# Side-chain replacements in a minibinder against a putative N-formylglutamate amidohydrolase

Target, a putative N-formylglutamate amidohydrolase from Alphaproteobacteria: MNHLQRAIPHDPVLVLNPEGRSNVVVVCEHASRFIPPEFENLGLDDLVRQSHIAWDPGALGVAHGLAKCLDAKLIASNVSRLVVDCNRPPSARDAMPERGETMDVPGNMNLTAAQRDKRTSRYYDPFHASLGAAIAAIQDPIVVTVHSFTPIFHGTPRNVEIGILHDDDDRLANAMIQVAPSHTDLKVAINDPYGPKDGVTHTLKEHAIKVGHLNVMLEIGNDLIADAQSQDAMATCLAKWLSNALAILGVSEGVQC

Starting minibinder, 63 residues: MRVRLISDDLGKYYLLVRDGDDFKYYKISKKGANYFLENYMEEFDENLVVSLSKEEVEEVLNA

Structure prediction before any mutation:
Amino acid sequence: MNHLQRAIPHDPVLVLNPEGRSNVVVVCEHASRFIPPEFENLGLDDLVRQSHIAWDPGALGVAHGLAKCLDAKLIASNVSRLVVDCNRPPSARDAMPERGETMDVPGNMNLTAAQRDKRTSRYYDPFHASLGAAIAAIQDPIVVTVHSFTPIFHGTPRNVEIGILHDDDDRLANAMIQVAPSHTDLKVAINDPYGPKDGVTHTLKEHAIKVGHLNVMLEIGNDLIADAQSQDAMATCLAKWLSNALAILGVSEGVQC
Amino acid sequence: MRVRLISDDLGKYYLLVRDGDDFKYYKISKKGANYFLENYMEEFDENLVVSLSKEEVEEVLNA
Repeated sequence: MNHLQRAIPHDPVLVLNPEGRSNVVVVCEHASRFIPPEFENLGLDDLVRQSHIAWDPGALGVAHGLAKCLDAKLIASNVSRLVVDCNRPPSARDAMPERGETMDVPGNMNLTAAQRDKRTSRYYDPFHASLGAAIAAIQDPIVVTVHSFTPIFHGTPRNVEIGILHDDDDRLANAMIQVAPSHTDLKVAINDPYGPKDGVTHTLKEHAIKVGHLNVMLEIGNDLIADAQSQDAMATCLAKWLSNALAILGVSEGVQC
Repeated sequence: MRVRLISDDLGKYYLLVRDGDDFKYYKISKKGANYFLENYMEEFDENLVVSLSKEEVEEVLNA
């Protein structure tokens, strides 16, 4: 590679629909599988870097469709969760995981404090600053995070298709469960396949729960959102579903899809 | 046939194949997964599904 070749800069944070008027802020922490070249692929082969270990396939497409449907701001991480998982405290060992499920991540072995601090300052801090700024611009913000999960667990399909996840604040999650039959025939479950004991609610705690904002984390089987058409269909469904759940809580949110 | 590569939580690979209303998961080798990745995937992040002929699916399954 010659020195005149210049990589197109990758902003660490993707901010979409920044002028959105909704009280909802859509968040996608695992939106990207991008590993900046300086990390030399974290020592991983192509299959691992393309897999659900590196990102949440389809989640950004759903998050973007949801943001459009609600006219909501969207904040997404633009780097692989393997570089830094913005949905973990930076002090957590699994914020820069040495293992992704059954796979070692060589580029994360024996990281120094300085190496961890550099990733935190370059990726984690801008993400949470952008999210904090989006929330601060809204009087009564509602934080909705969008994730996907691998649909095969231990060689068999999971029973859950859409997980409605919450930590200590279950208000929006319970409302979504209450109206779920009016919106989908898919298999919906609360805190499944993951829940707060899995440490997956950091963004909700930092930006919503601590100050009393409504919040929910959505987990979608990634086999349901594998292309643009299925992502748009899921986003439309979730927008109407979320709007009705919010109405039960006395909150009016328009849907424009 | 609409076809997609997935992995499970144990690092095993599967080819998801939809043919009309028929939908099946085929466990495949890492070599088969790499063959699929090299020949058919990676056009764009939002489109994880490709259309393959029956013969192309058999090539992946037998790779």

The site spans several target segments. The binder's first helix lies against target Asp45 to Gln50, around Leu47. Its strands and the loop after its first strand meet the target loop from Thr150 to Gly155. Binder Arg2, Arg4, Leu48 and Val49 reach the target stretch from Asn222 to Asp227.

All structures and outcomes here are computed from models of the interface, and none is measured. Each variant is built on and compared with the incumbent, the best design so far.

## R2Y and I6H

Should the binder carry R2Y and I6H, its predicted affinity falls sharply. In the incumbent's first strand, Arg2 forms a salt bridge with target Asp227, and Ile6 rests on target Pro151. The variant cannot be placed reliably on the target. Losing either the charge pair or the hydrophobic contact could be responsible.

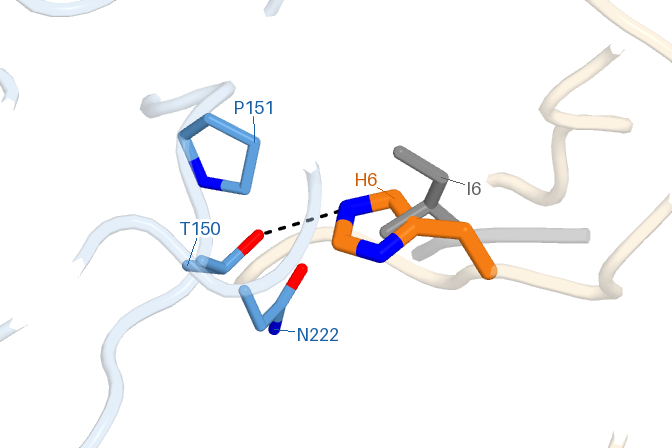
I6H near target Thr150, Pro151 and Asn222, with the old side chain gray, the new one orange and target residues blue. Dashes in these pictures mark polar contacts in a single prediction; the description keeps to bonds found in a majority of the models.

## Y14G and K30L

Where Y14G and K30L are made, modelled affinity drops steeply. Binder Tyr14, on the second strand, covers target Ile152, while helical Lys30 pairs with target Asp45 and leans on Leu47. No dependable complex emerges for the variant. Glycine removes the ring and may weaken the strand, and leucine cannot form a salt bridge.

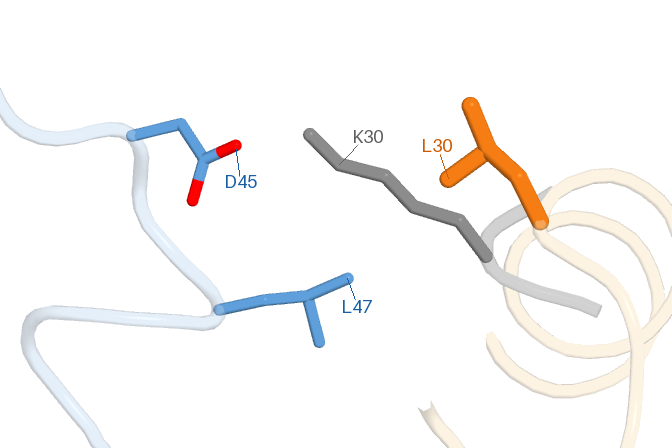
K30L beside target Asp45 and Leu47.

## Y25F and A33I

The Y25F and A33I variant is classed as affinity-reducing in the prediction. On the third strand, binder Phe25 contacts target Pro151, Ile152 and Asp223 but lacks tyrosine's hydrogen bond to Asp223. In the helix, Ile33 only grazes target Leu47, where alanine sits snugly, and binder Lys30 loses its contacts with Asp45 and Leu47. These losses seem to outweigh new hydrogen bonds from binder Asp9 and Tyr13.

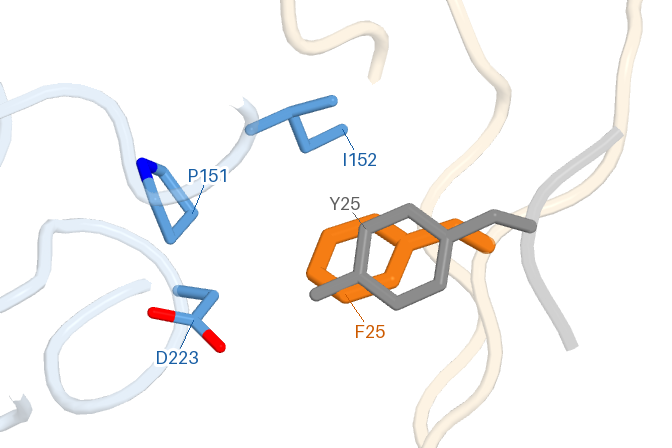
Y25F among target Pro151, Ile152 and Asp223.

## D9N and Y14F

The D9N and Y14F variant's predicted affinity sinks below the incumbent's. Binder Asn9 keeps aspartate's contacts with target Phe153 and His154, and Phe14 still covers Ile152 while reaching Gly155. Elsewhere, binder Leu48 loses its packing against target Ala226, and binder Asp45 gains a backbone hydrogen bond to target Arg33. The contacts do not clearly explain the decline.

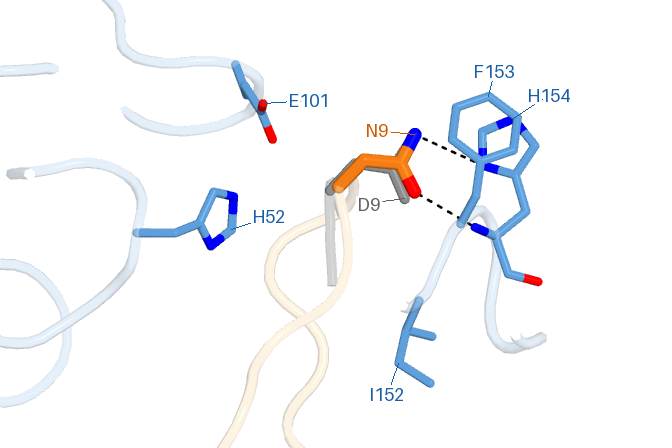
D9N with target His52, Glu101, Ile152, Phe153 and His154.

## S7M and N34Q

Should the binder carry S7M and N34Q, its affinity is predicted to rise. On the first strand, Ser7 hydrogen-bonds to target His52 and, through its backbone, to Thr150. Met7 bonds to both through its backbone and lays its side chain against Val48, Ser51, His52 and Ile53, apparently filling space that serine leaves open. In the helix, the longer Gln34 keeps the contact with target Leu47 and adds a hydrogen bond to Asp46. Either replacement may supply the gain, and both are carried forward.

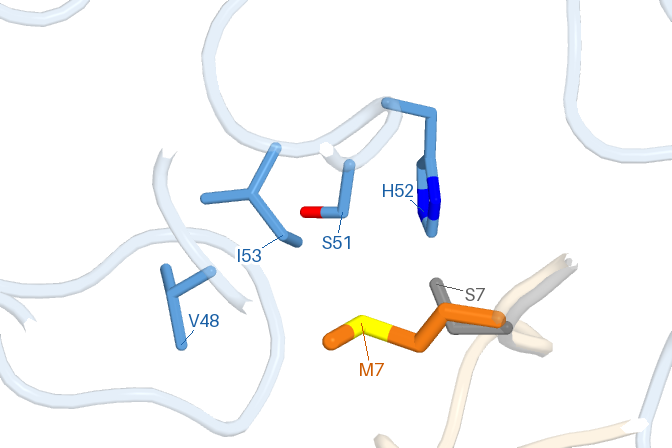
S7M against target Val48, Ser51, His52 and Ile53.

## D8L and Q34N

Where D8L and Q34N are made, computed affinity plunges. Binder Asp8 normally lies against target Ile152 and hydrogen-bonds to the Gly155 backbone, while Gln34 bonds to target Asp46. The variant has no trustworthy placement. Since the starting design docks with Asn34, suspicion falls mainly on Leu8, whose side chain cannot hydrogen-bond.

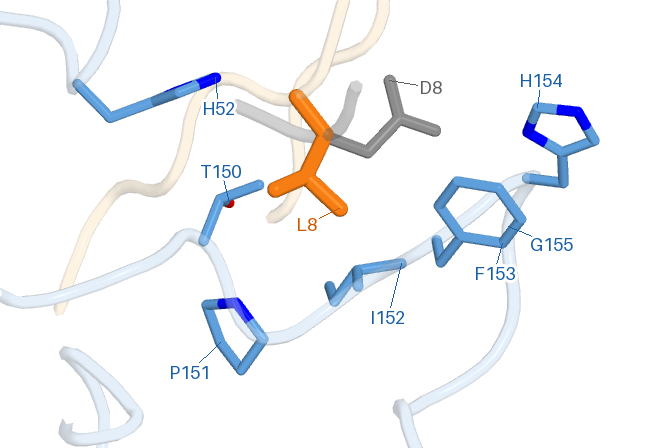
D8L laid onto the earlier design's pose, near target His52 and Thr150 to Gly155.

## L16Y and N47M

For L16Y with N47M, the predicted classification is strongly affinity-reducing. On the second strand, Tyr16 presses on target Asp223, which leucine only brushes. Loop residue Met47 gives up asparagine's hydrogen bond to the target Ala228 backbone and finds no lasting partner. Neighbouring Leu48 loses both target Pro57 and its backbone bond to Ala226, so a loosened binder loop may outweigh the contacts gained elsewhere.

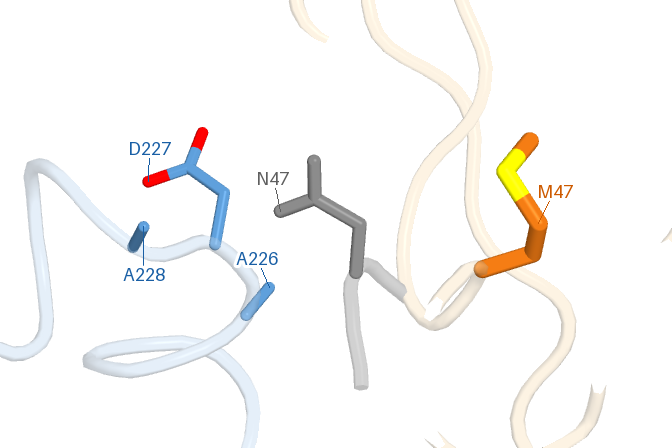
N47M near target Ala226, Asp227 and Ala228.

## M7Q and L37E

The M7Q and L37E variant's expected affinity sinks far below the incumbent's. Binder Met7 nestles beside target His52, and helical Leu37 covers target Asp46, Leu47 and Gln50. Neither polar replacement holds a contact, and the binder docks differently. Lost hydrophobic packing is a plausible cause, perhaps compounded by repulsion between Glu37 and target Asp46.

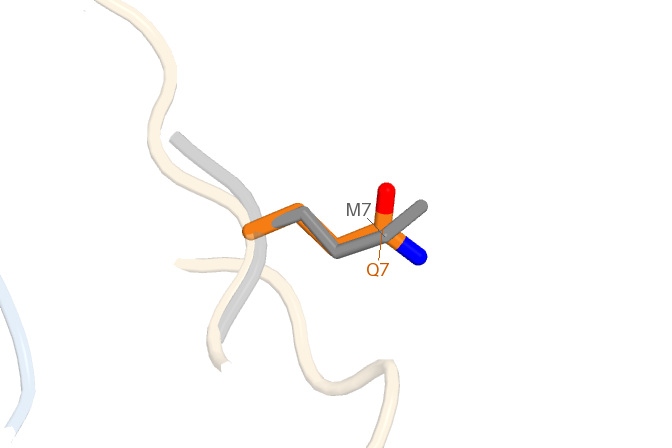
M7Q with the old binder laid onto the new pose, where no target residue is close enough to draw.

## R4H and A63L

Should the binder carry R4H and A63L, its modelled affinity rises. On the first strand, Arg4 hydrogen-bonds to target Asn222 and touches Ala226, whereas His4 keeps only the Ala226 contact. The binder's last residue has no persistent target contact as alanine or leucine. The contacts therefore leave the gain unexplained. Both replacements join the incumbent.

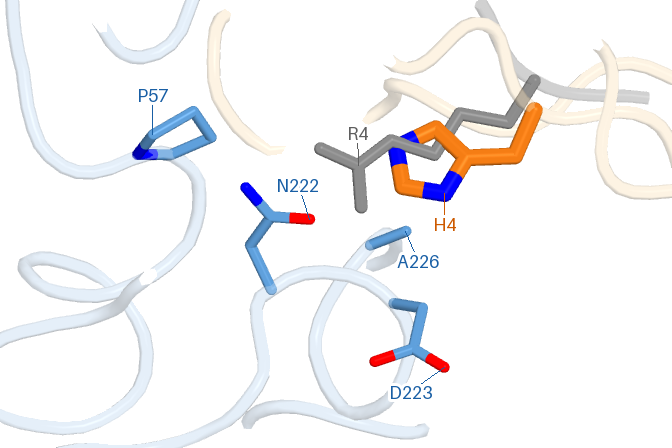
R4H with target Pro57, Asn222, Asp223 and Ala226.

## Y25F and F44G

Where Y25F and F44G are made, predicted affinity is preserved, and the incumbent stays. Binder Tyr25 now contacts target Ile152 without bonding to Asp223, so its hydroxyl may have little to contribute. Phe25 keeps Ile152 and adds Pro157. In the binder loop, Phe44 merely skims target Arg6 and Arg33, while Gly44 makes a backbone hydrogen bond to Arg33. The earlier decline with Y25F could thus reflect A33I or the hydroxyl bond present in the starting design.

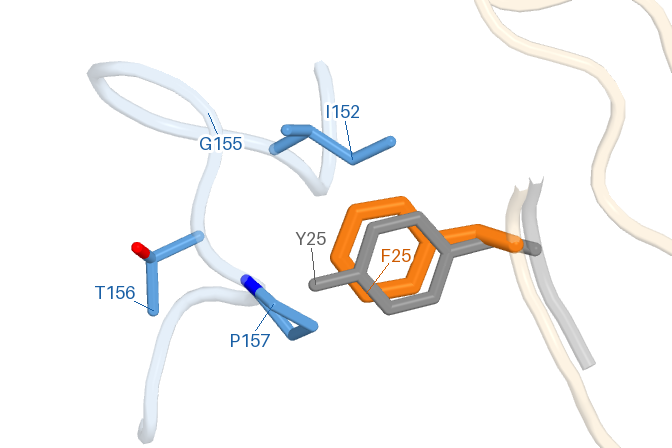
Y25F beside target Ile152, Gly155, Thr156 and Pro157.

## Q34F and L48M

The Q34F and L48M variant is classed as affinity-neutral in the prediction and is not kept. Binder Phe34 trades the hydrogen bond to target Asp46 for packing against Asp45, and stays on Leu47. Met48 reproduces leucine's contacts with target Pro57 and Ala226, backbone bond included, as suits a similarly sized hydrophobic residue.

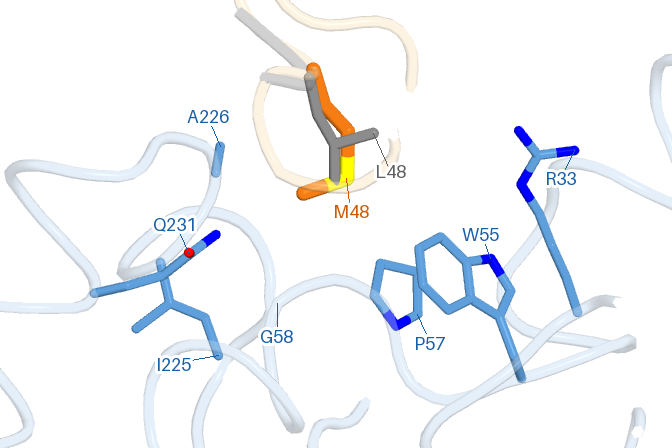
L48M among target residues including Trp55, Pro57 and Ala226.

## Q34F and N47F

The Q34F and N47F variant's computed affinity falls far below the incumbent's. Binder Phe34 lies against target Asp45, Asp46 and Leu47, while Phe47 loses asparagine's light touch on Ala226 and Ala228. The binder shifts, breaking backbone hydrogen bonds from its Leu10 to target Thr102 and from its Leu48 to target Ala226. Because Q34F is tolerated alongside L48M, N47F is the likelier cause.

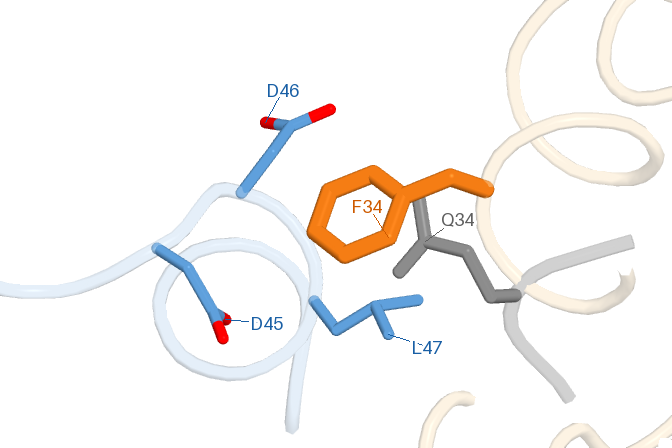
Q34F against target Asp45, Asp46 and Leu47.

## D8F and D9K

Should the binder carry D8F and D9K, its affinity is expected to fall heavily. The incumbent's aspartates hydrogen-bond to target Gly155 and His154 and lie along Ile152 and Phe153. The variant's position on the target is uncertain. A bulky ring and a reversed charge probably fit this close polar arrangement poorly.

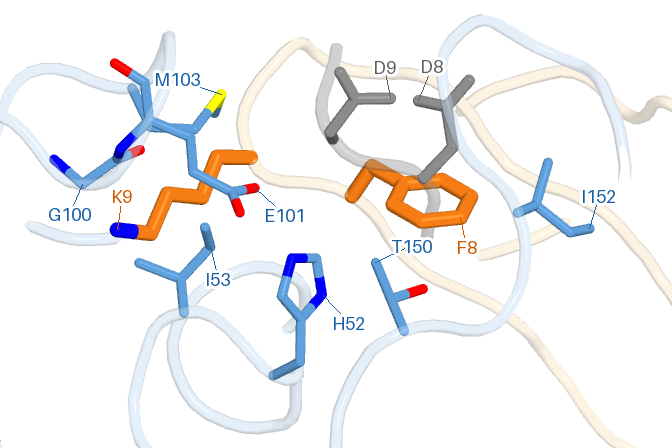
D8F and D9K laid onto the earlier design's pose, near target residues including His52, Glu101, Met103 and Ile152.

## E46F and L48G

Where E46F and L48G are made, modelled affinity drops a long way. Binder Glu46 uses its backbone to bond with target Ala228 and Gln231, whereas Phe46 lies against Gln50 and Ser51. Gly48 retains only a faint contact with target Ala226, losing leucine's packing and backbone bond. The binder loop appears to leave its seat.

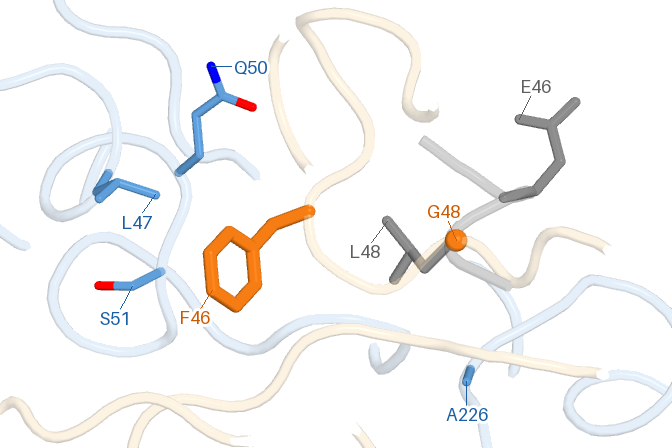
E46F and L48G with the old binder laid onto the new pose, near target Leu47, Gln50, Ser51 and Ala226.

## D8F and V49W

For D8F with V49W, the predicted classification is strongly affinity-reducing. Binder position 8 leaves target Ile152 and Gly155 for Ala136 and Ala137, and loop position 49 leaves Ala226 for Asp125 and Ala129. The move to another surface suggests that the original fit cannot accommodate one or both rings.

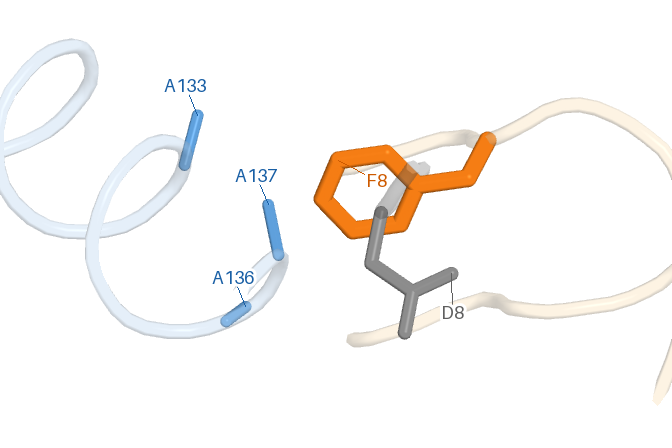
D8F with the old binder laid onto the new pose, near target Ala133, Ala136 and Ala137.

## The resulting design

The best design carries R4H, S7M, N34Q and A63L: MRVHLIMDDLGKYYLLVRDGDDFKYYKISKKGAQYFLENYMEEFDENLVVSLSKEEVEEVLNL

It is predicted to bind far better than the start, and its interface is modelled with confidence.

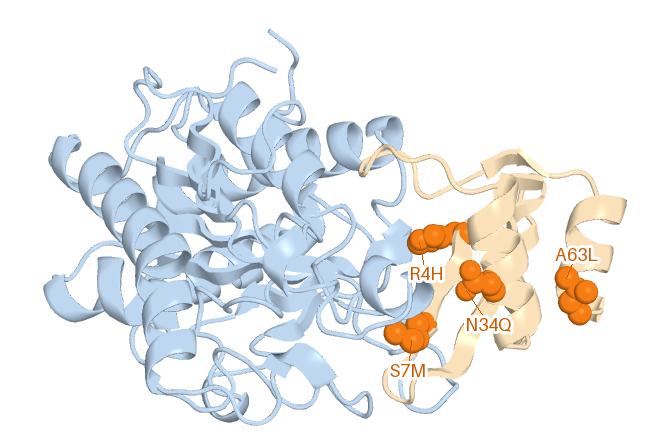
The final complex, with the target pale blue, the binder pale orange and side chains that differ from the start as orange spheres.

## What this target wants

Every replacement is tested in a pair, so preferences at single positions are inferences. The predictions favor a long hydrophobic side chain at binder position 7, against target Ser51 to Ile53. They also favor aspartates at binder positions 8 and 9 along target Ile152 to Gly155, and aromatic rings at 14 and 25 over Ile152.

Around target Leu47, the favored helix has a small Ala33, a hydrophobic Leu37 and glutamine at 34, where phenylalanine also seems tolerable. Binder Lys30 and Arg2 supply positive partners for target Asp45 and Asp227, Ile6 covers target Pro151, and histidine suffices at position 4.

Near target Ala226 and Ala228, the models favor keeping the backbone hydrogen bonds of binder positions 46 and 48, with asparagine at 47, leucine or methionine at 48 and valine at 49. They disfavor variants with large hydrophobic residues at 8 or 47, glycine at 14 or 48, or polar residues at both 7 and 37.